The target was an Rrf2 family protein.

Target sequence: MNDRRFVISMHILVLLSKFPDELLSSDFLAGSMNINPVLVRKELSNLRKHNIVISKEGKNGGCMLARPANEIFISDVYKIVSTHSILGNELASPNPKCPVGKQINEHLYDLNKEAENIMISRLANQTLADFSNRFE

Starting minibinder sequence: MSPRKLTAKELIEIIRKDRKEYGKDPDFARAAPALIHRLRKIPKTPEEREKIERLARKLEKLIEEYERKKKQ

Backbone model:
């Protein structure tokens, strides 16, 4: 589930980029994605919170991109869906009587931040428009 | 498939709902220039034209205020 947040968000955003002047309903998105609408609405709520998407509520509601696809970077999307370290979660309570146990989480944190920064730097070079242009 | 076109009235409503955020939240401020452009370009009635321009000018002021505070 957490691993799918980026994929769901990107699928939503590609669909929205294909209809830049139109409102797309959550039902339309869920049907196109063939997934549970609850998952779609959850990611839409997060995308709206960060103003990547704007939306109208109600029966005839829907959503669209808040800015052009060429102004949305893939790193923007990754940052708002990322909830855990890419190299895994640290142990909760390493043994503090061991010099390694006492220090390991701090050093793993630094290592994970380095890896994440490299990935974010690479993702910052590509826009949603660049990615969406791969689709027919 | 049921995409539908955004109306000027709807765009005004959507932006007004979160208006205050455009002056203080970096994610909102980042999108404001594009939303101002969209407001000015969207098909609209003569009555809607003045509402849209007032909203666009409010967003411009909020962006200016945000940028001033950020550079302080």

All structures and binding outcomes below came from prediction, and none was measured.

Relative to the starting design, A31G was predicted to strongly disfavor complex formation with the target. Ala31, in the binder's second helix, had rested against target Arg67, and with glycine there the binder could not be placed reliably. Losing the methyl group probably removed that packing and loosened the helix as well. The starting design remained the current lead.

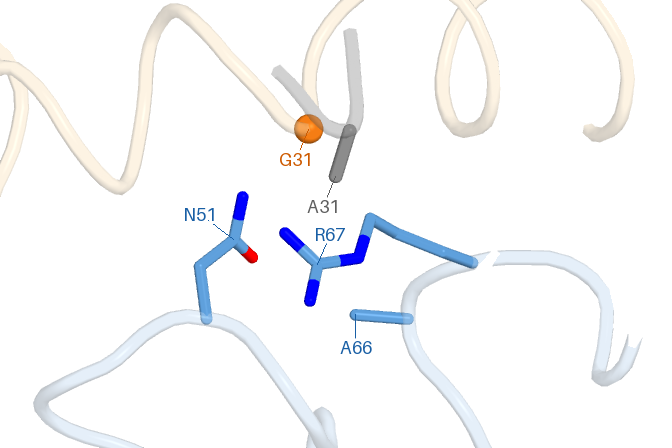
Binder edit A31G beside target Asn51, Ala66 and Arg67, with the old side chain in gray, the new one in orange and target residues in blue. In every panel, a dashed line is a polar contact in that particular model; only those that persist from model to model count as bonds in the text.

The next edit was M1F, and predicted binding worsened sharply. Met1, at the tip of the binder's N-terminal loop, had only grazed target Phe28, yet the variant gave no trustworthy bound structure. So faint a contact did not explain so large a loss. The edit was dropped.

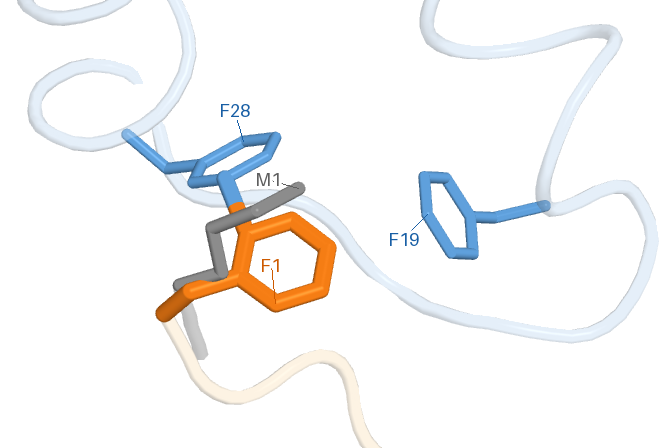
Binder edit M1F with target Phe19 and Phe28.

The binder was then changed by D27S, and what followed was an enhancement of predicted binding. Asp27, in the binder's second helix, had leaned on target His50 and hydrogen-bonded to it. Serine instead formed hydrogen bonds to the backbone of target His50 and to target Asn51, while binder Arg30 stopped packing against target Arg67. A short, neutral hydroxyl can both donate and accept, which may have suited these polar groups better than a carboxylate did. This variant became the current lead.

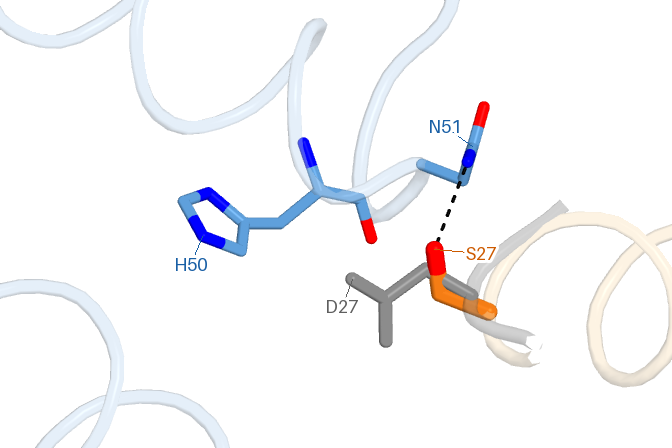
Binder edit D27S with target His50 and Asn51.

With S27L, the binder was predicted to hold the target far less firmly than the current lead did. No dependable complex emerged. A leucine side chain cannot form hydrogen bonds like those serine had made at target His50 and Asn51, and it was probably too bulky and greasy for this polar spot. Binder Ser27 was kept.

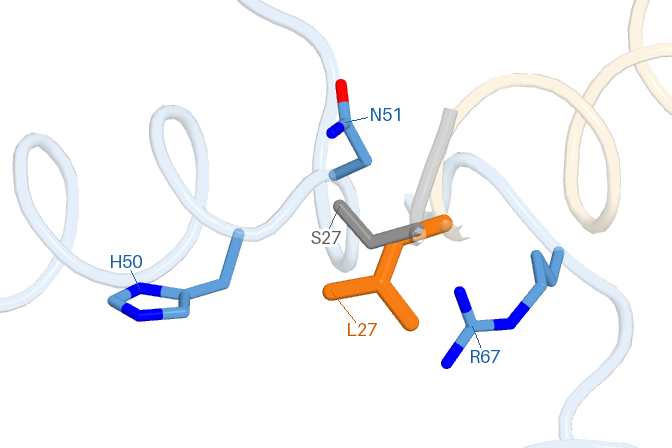
Binder edit S27L with target His50, Asn51 and Arg67.

With S27L and A34T in place together, computed binding was much weaker than for the current lead. The variant gave up the serine hydroxyl and replaced Ala34, a second-helix binder residue lying against target Arg67, with a β-branched residue less suited to helices. Its position on the target was uncertain. Since S27L alone had already done comparable damage, nothing could be concluded about threonine. Neither edit was retained.

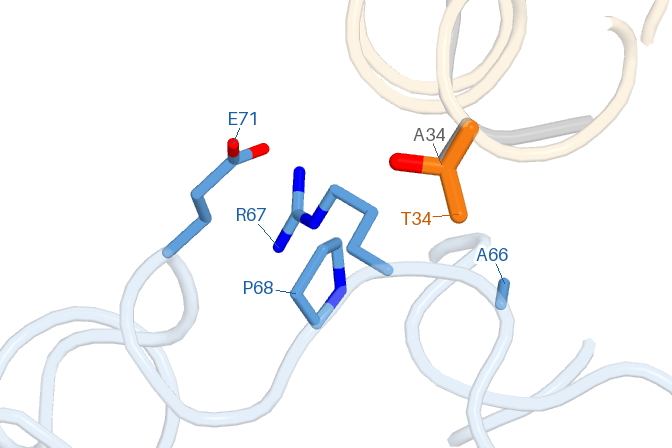
Binder edit A34T with target Ala66, Arg67, Pro68 and Glu71.

D18A seemed to diminish predicted affinity. Asp18, in the binder's first helix, had formed a salt bridge with target Arg48, whereas alanine merely brushed target Ile54. Binder Glu21 also lost its salt bridge to that arginine and ended up near the like-charged target Glu57. Among other shifts, binder Leu6 gained packing on target Met64 and binder Ile14 on target Leu23, but this apparently did not make up for the lost charge pairing. The aspartate stayed.

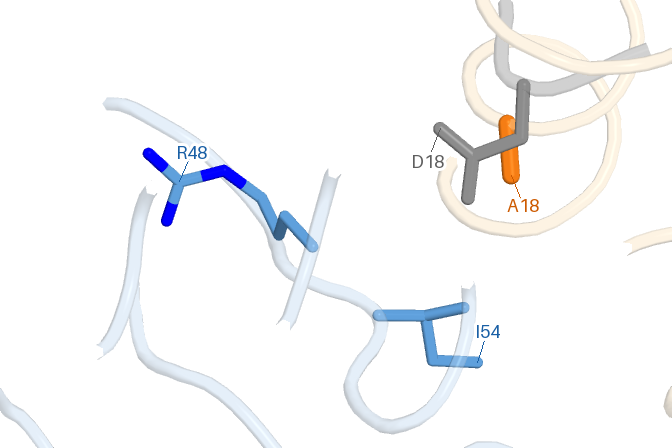
Binder edit D18A with target Arg48 and Ile54.

Relative to the current lead, P3Y was computed to disfavor complex formation by a wide margin. Pro3, in the binder's N-terminal loop, had nestled against target Glu22, Leu24 and Phe28. The tyrosine variant had no well-defined binding mode. Proline's compact ring likely fitted this patch and stiffened the loop in a way that a large aromatic side chain could not. The edit was discarded.

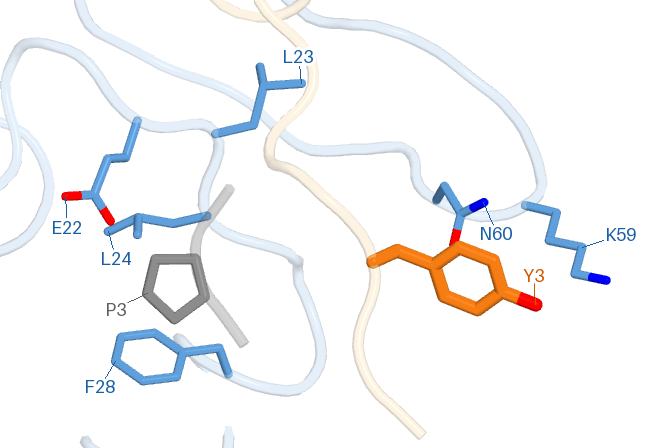
Binder edit P3Y, laid onto the earlier design's pose, with target Glu22, Leu23, Leu24, Phe28, Lys59 and Asn60.

Next came E10D, for which modelled binding worsened. In the binder's first helix, both Glu10 and its shorter replacement lay against target Lys56. The differences were elsewhere: binder Ser27 and Arg38 lost hydrogen bonds to the backbone of target His50 and Leu65, respectively, and binder Arg4 lost packing on target Leu23. Gains included a backbone hydrogen bond between binder Leu6 and target Asp21. These mixed changes gave no clear explanation, and glutamate was retained.

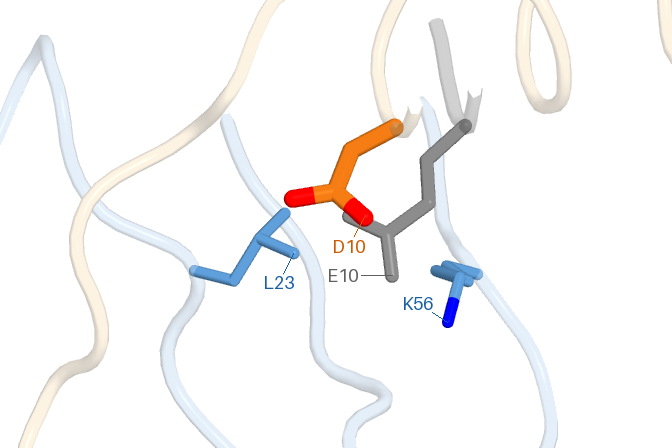
Binder edit E10D with target Leu23 and Lys56.

The binder was changed by Y22P, and a severe impairment of predicted binding followed. Tyr22, in the binder's first helix, had hydrogen-bonded to target Arg48 and lain along target Arg48 and Lys49. With proline, no credible complex was obtained. Proline lacks both the aromatic surface and the backbone NH used in helical hydrogen bonding, so the edit may have cost contacts and local structure together. The current lead was unchanged.

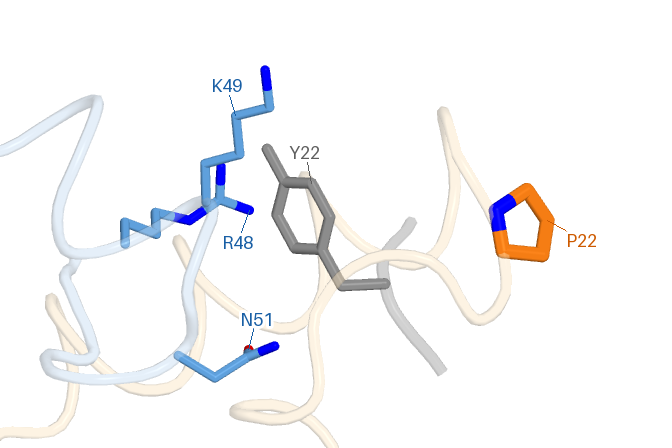
Binder edit Y22P, laid onto the earlier design's pose, with target Arg48, Lys49 and Asn51.

With L6P and R30K, the binder was expected to hold the target much less firmly. Leu6, in the binder's N-terminal loop, had packed against target Leu23. Arg30, in its second helix, had formed a salt bridge with target Asp76 while sitting near the positive charge of target Arg67. The variant could not be positioned with any certainty, and by itself it did not show which edit was responsible. The pair was set aside.

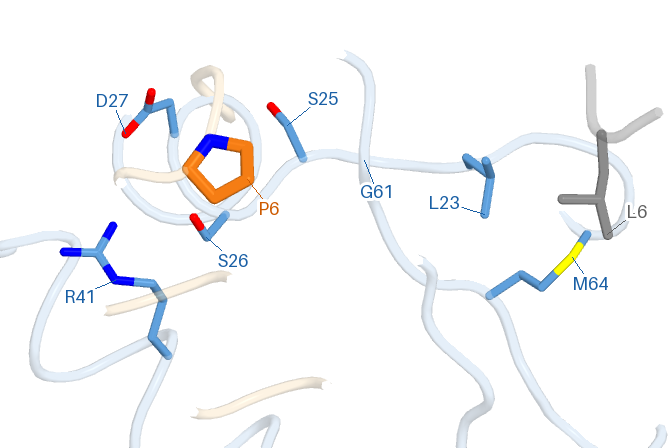
Binder edit L6P, laid onto the earlier design's pose, with target Leu23, Ser25, Ser26, Asp27, Arg41, Gly61 and Met64.

With L6P alone in place, predicted binding was stronger than for the current lead. Proline kept leucine's contact with target Leu23, and binder Arg4 ceased packing against that residue. The contacts therefore did not account for the gain, though proline may have steadied the loop in its bound shape. The result also implicated R30K in the preceding loss, at least alongside L6P, perhaps because lysine could not reproduce arginine's reach toward target Asp76. This variant, carrying D27S and L6P, became the current lead.

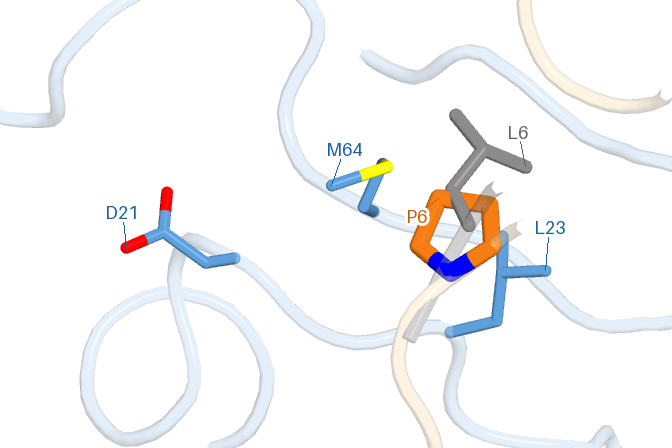
Binder edit L6P with target Asp21, Leu23 and Met64.

D25Y seemed to greatly diminish computed affinity. Asp25, in the loop between the binder's first and second helices, had made only glancing contact with target Asn51, yet the tyrosine variant found no convincing seat on the target. The interface offered little explanation. Aspartate often stabilizes turns and the starts of helices, so the cost may have lain in the binder's own structure. The edit was not carried forward.

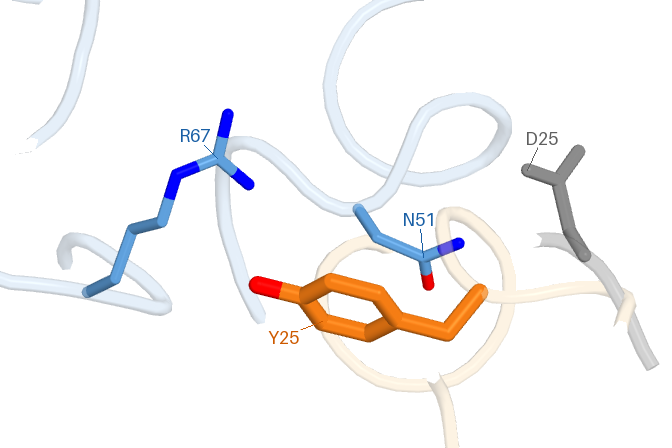
Binder edit D25Y, laid onto the earlier design's pose, with target Asn51 and Arg67.

Relative to the current lead, M1I with L35V was predicted to heavily disfavor complex formation. At the binder's N-terminus, isoleucine skimmed target Ser25 and Phe28 just as methionine had. In the second helix, binder Leu35 had packed against target Ile54 and Ala66, whereas valine scarcely reached the alanine. Binder Ile15 gained contact with target Ile54, and binder Arg38 lost its hydrogen bond to the backbone of target Pro20. The shorter side chain at position 35 looked the likelier cause, but neither edit was tested alone. Both were dropped.

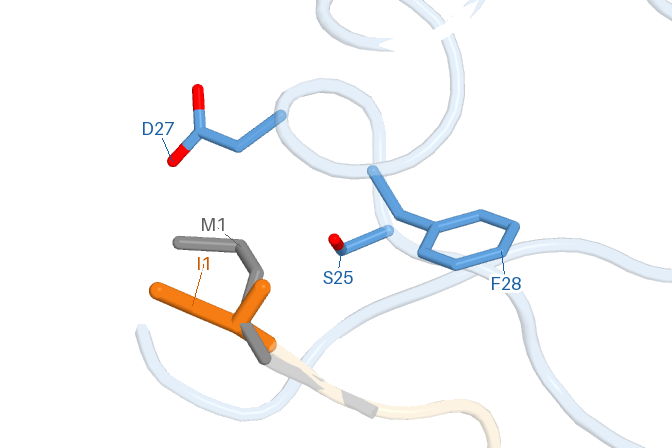
Binder edit M1I with target Ser25, Asp27 and Phe28.

The following edit was I14L, and expected binding worsened greatly. Like Ile14 before it, the leucine in the binder's first helix lay on the target strand at Ile54, Ser55 and Lys56. Binder Lys17 and Asp18 gained packing on target Arg48, and contact with target Arg67 passed from binder Ala34 to Ala31. The different branching may have shifted how the helices sat, but these modest changes did not explain the size of the loss. Isoleucine was kept.

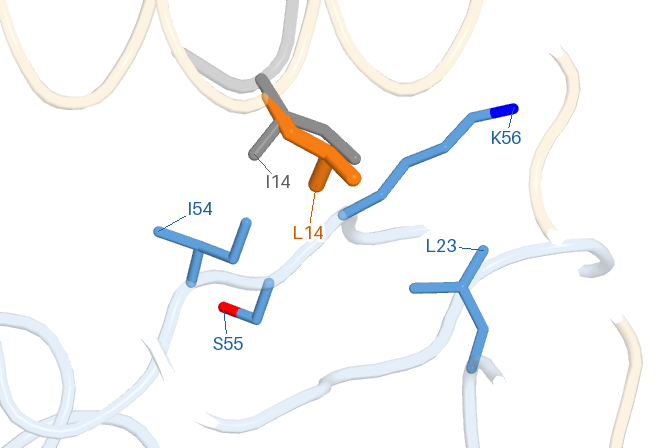
Binder edit I14L with target Leu23, Ile54, Ser55 and Lys56.

The binder was changed by R4I, and the predicted consequence was impaired binding. Arg4, in the binder's N-terminal loop, had paired backbone to backbone with target Leu23 and hydrogen-bonded to the backbone of target Asn60. Isoleucine preserved the pairing but lost the bond to Asn60. It also removed a positive charge near target Lys56, and binder Lys5 gained contact with target Glu22. The lost hydrogen bond apparently mattered more than either benefit, and arginine stayed.

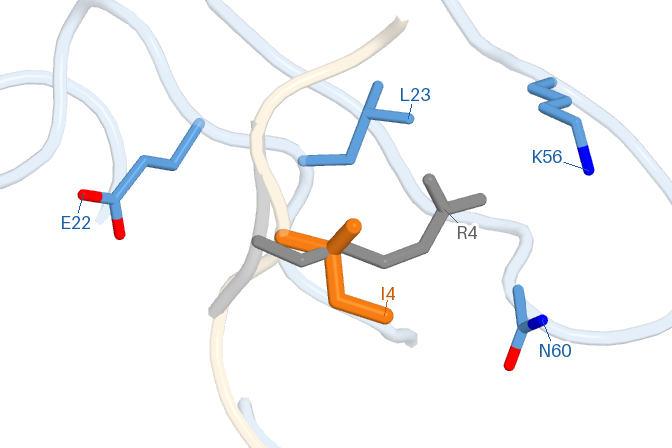
Binder edit R4I with target Glu22, Leu23, Lys56 and Asn60.

With Y22F and A34Y, the binder was predicted to hold the target more firmly. In the first helix, binder Phe22 kept tyrosine's packing on target Arg48 and Lys49 and added target Asn51. In the second, binder Tyr34 spread across target Ala66, Arg67 and Pro68, where alanine had met only the arginine. Binder Ser27 and Arg38 lost their hydrogen bonds to the backbone of target His50 and Leu65, respectively. Broader aromatic packing plausibly outweighed those losses, although the gain could not be assigned to either edit separately. Both were kept.

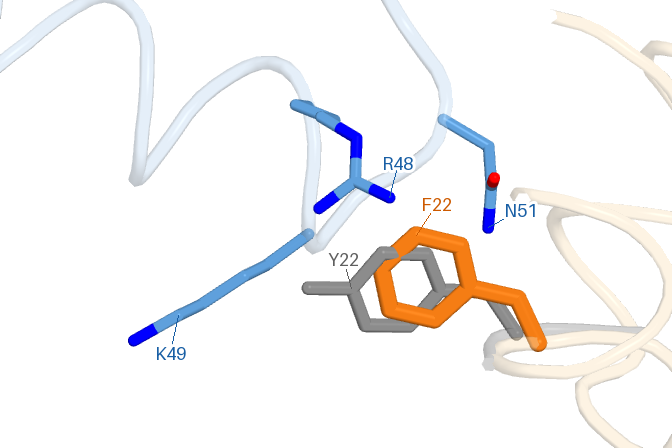
Binder edit Y22F with target Arg48, Lys49 and Asn51.

That variant, carrying L6P, Y22F, D27S and A34Y, was the best overall. It was predicted to bind far better than the starting design, and its interface was modelled with confidence.

Final sequence: MSPRKPTAKELIEIIRKDRKEFGKDPSFARAAPYLIHRLRKIPKTPEEREKIERLARKLEKLIEEYERKKKQ

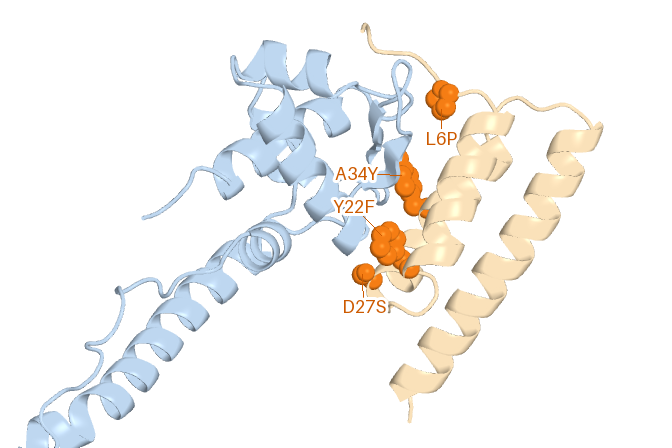
The whole final complex, with the target in pale blue, the binder in pale orange and the side chains that differ from the start as orange spheres.

Taken together, the predictions favored a binder that engaged this target through an N-terminal loop and two helices. In the loop, they favored compact, rigid prolines at positions 3 and 6, the former against target Glu22, Leu24 and Phe28 and the latter against target Leu23 and Met64. Between them, binder Arg4 paired with the backbone of target Leu23 and reached that of target Asn60.

In the first helix, they favored glutamate over aspartate at position 10, isoleucine at 14 on the target strand, and acidic residues at 18 and 21 to meet target Arg48, with an aromatic ring at 22 alongside. In the second helix, they favored a small, neutral hydrogen-bonding residue at 27 next to target Asn51. The support for binder Arg30, Tyr34 and Leu35, around target Ala66 to Pro68, was less direct because it rested on paired edits.

The edits to avoid were those that put glycine at binder position 31 or proline at 22, placed bulky side chains at 3 or 27 or aromatic rings at 1 or 25, or removed the charge at 18. Even conservative swaps such as I14L and E10D lowered predicted binding, which suggested that this surface was sensitive to side-chain length and branching as well as chemical class.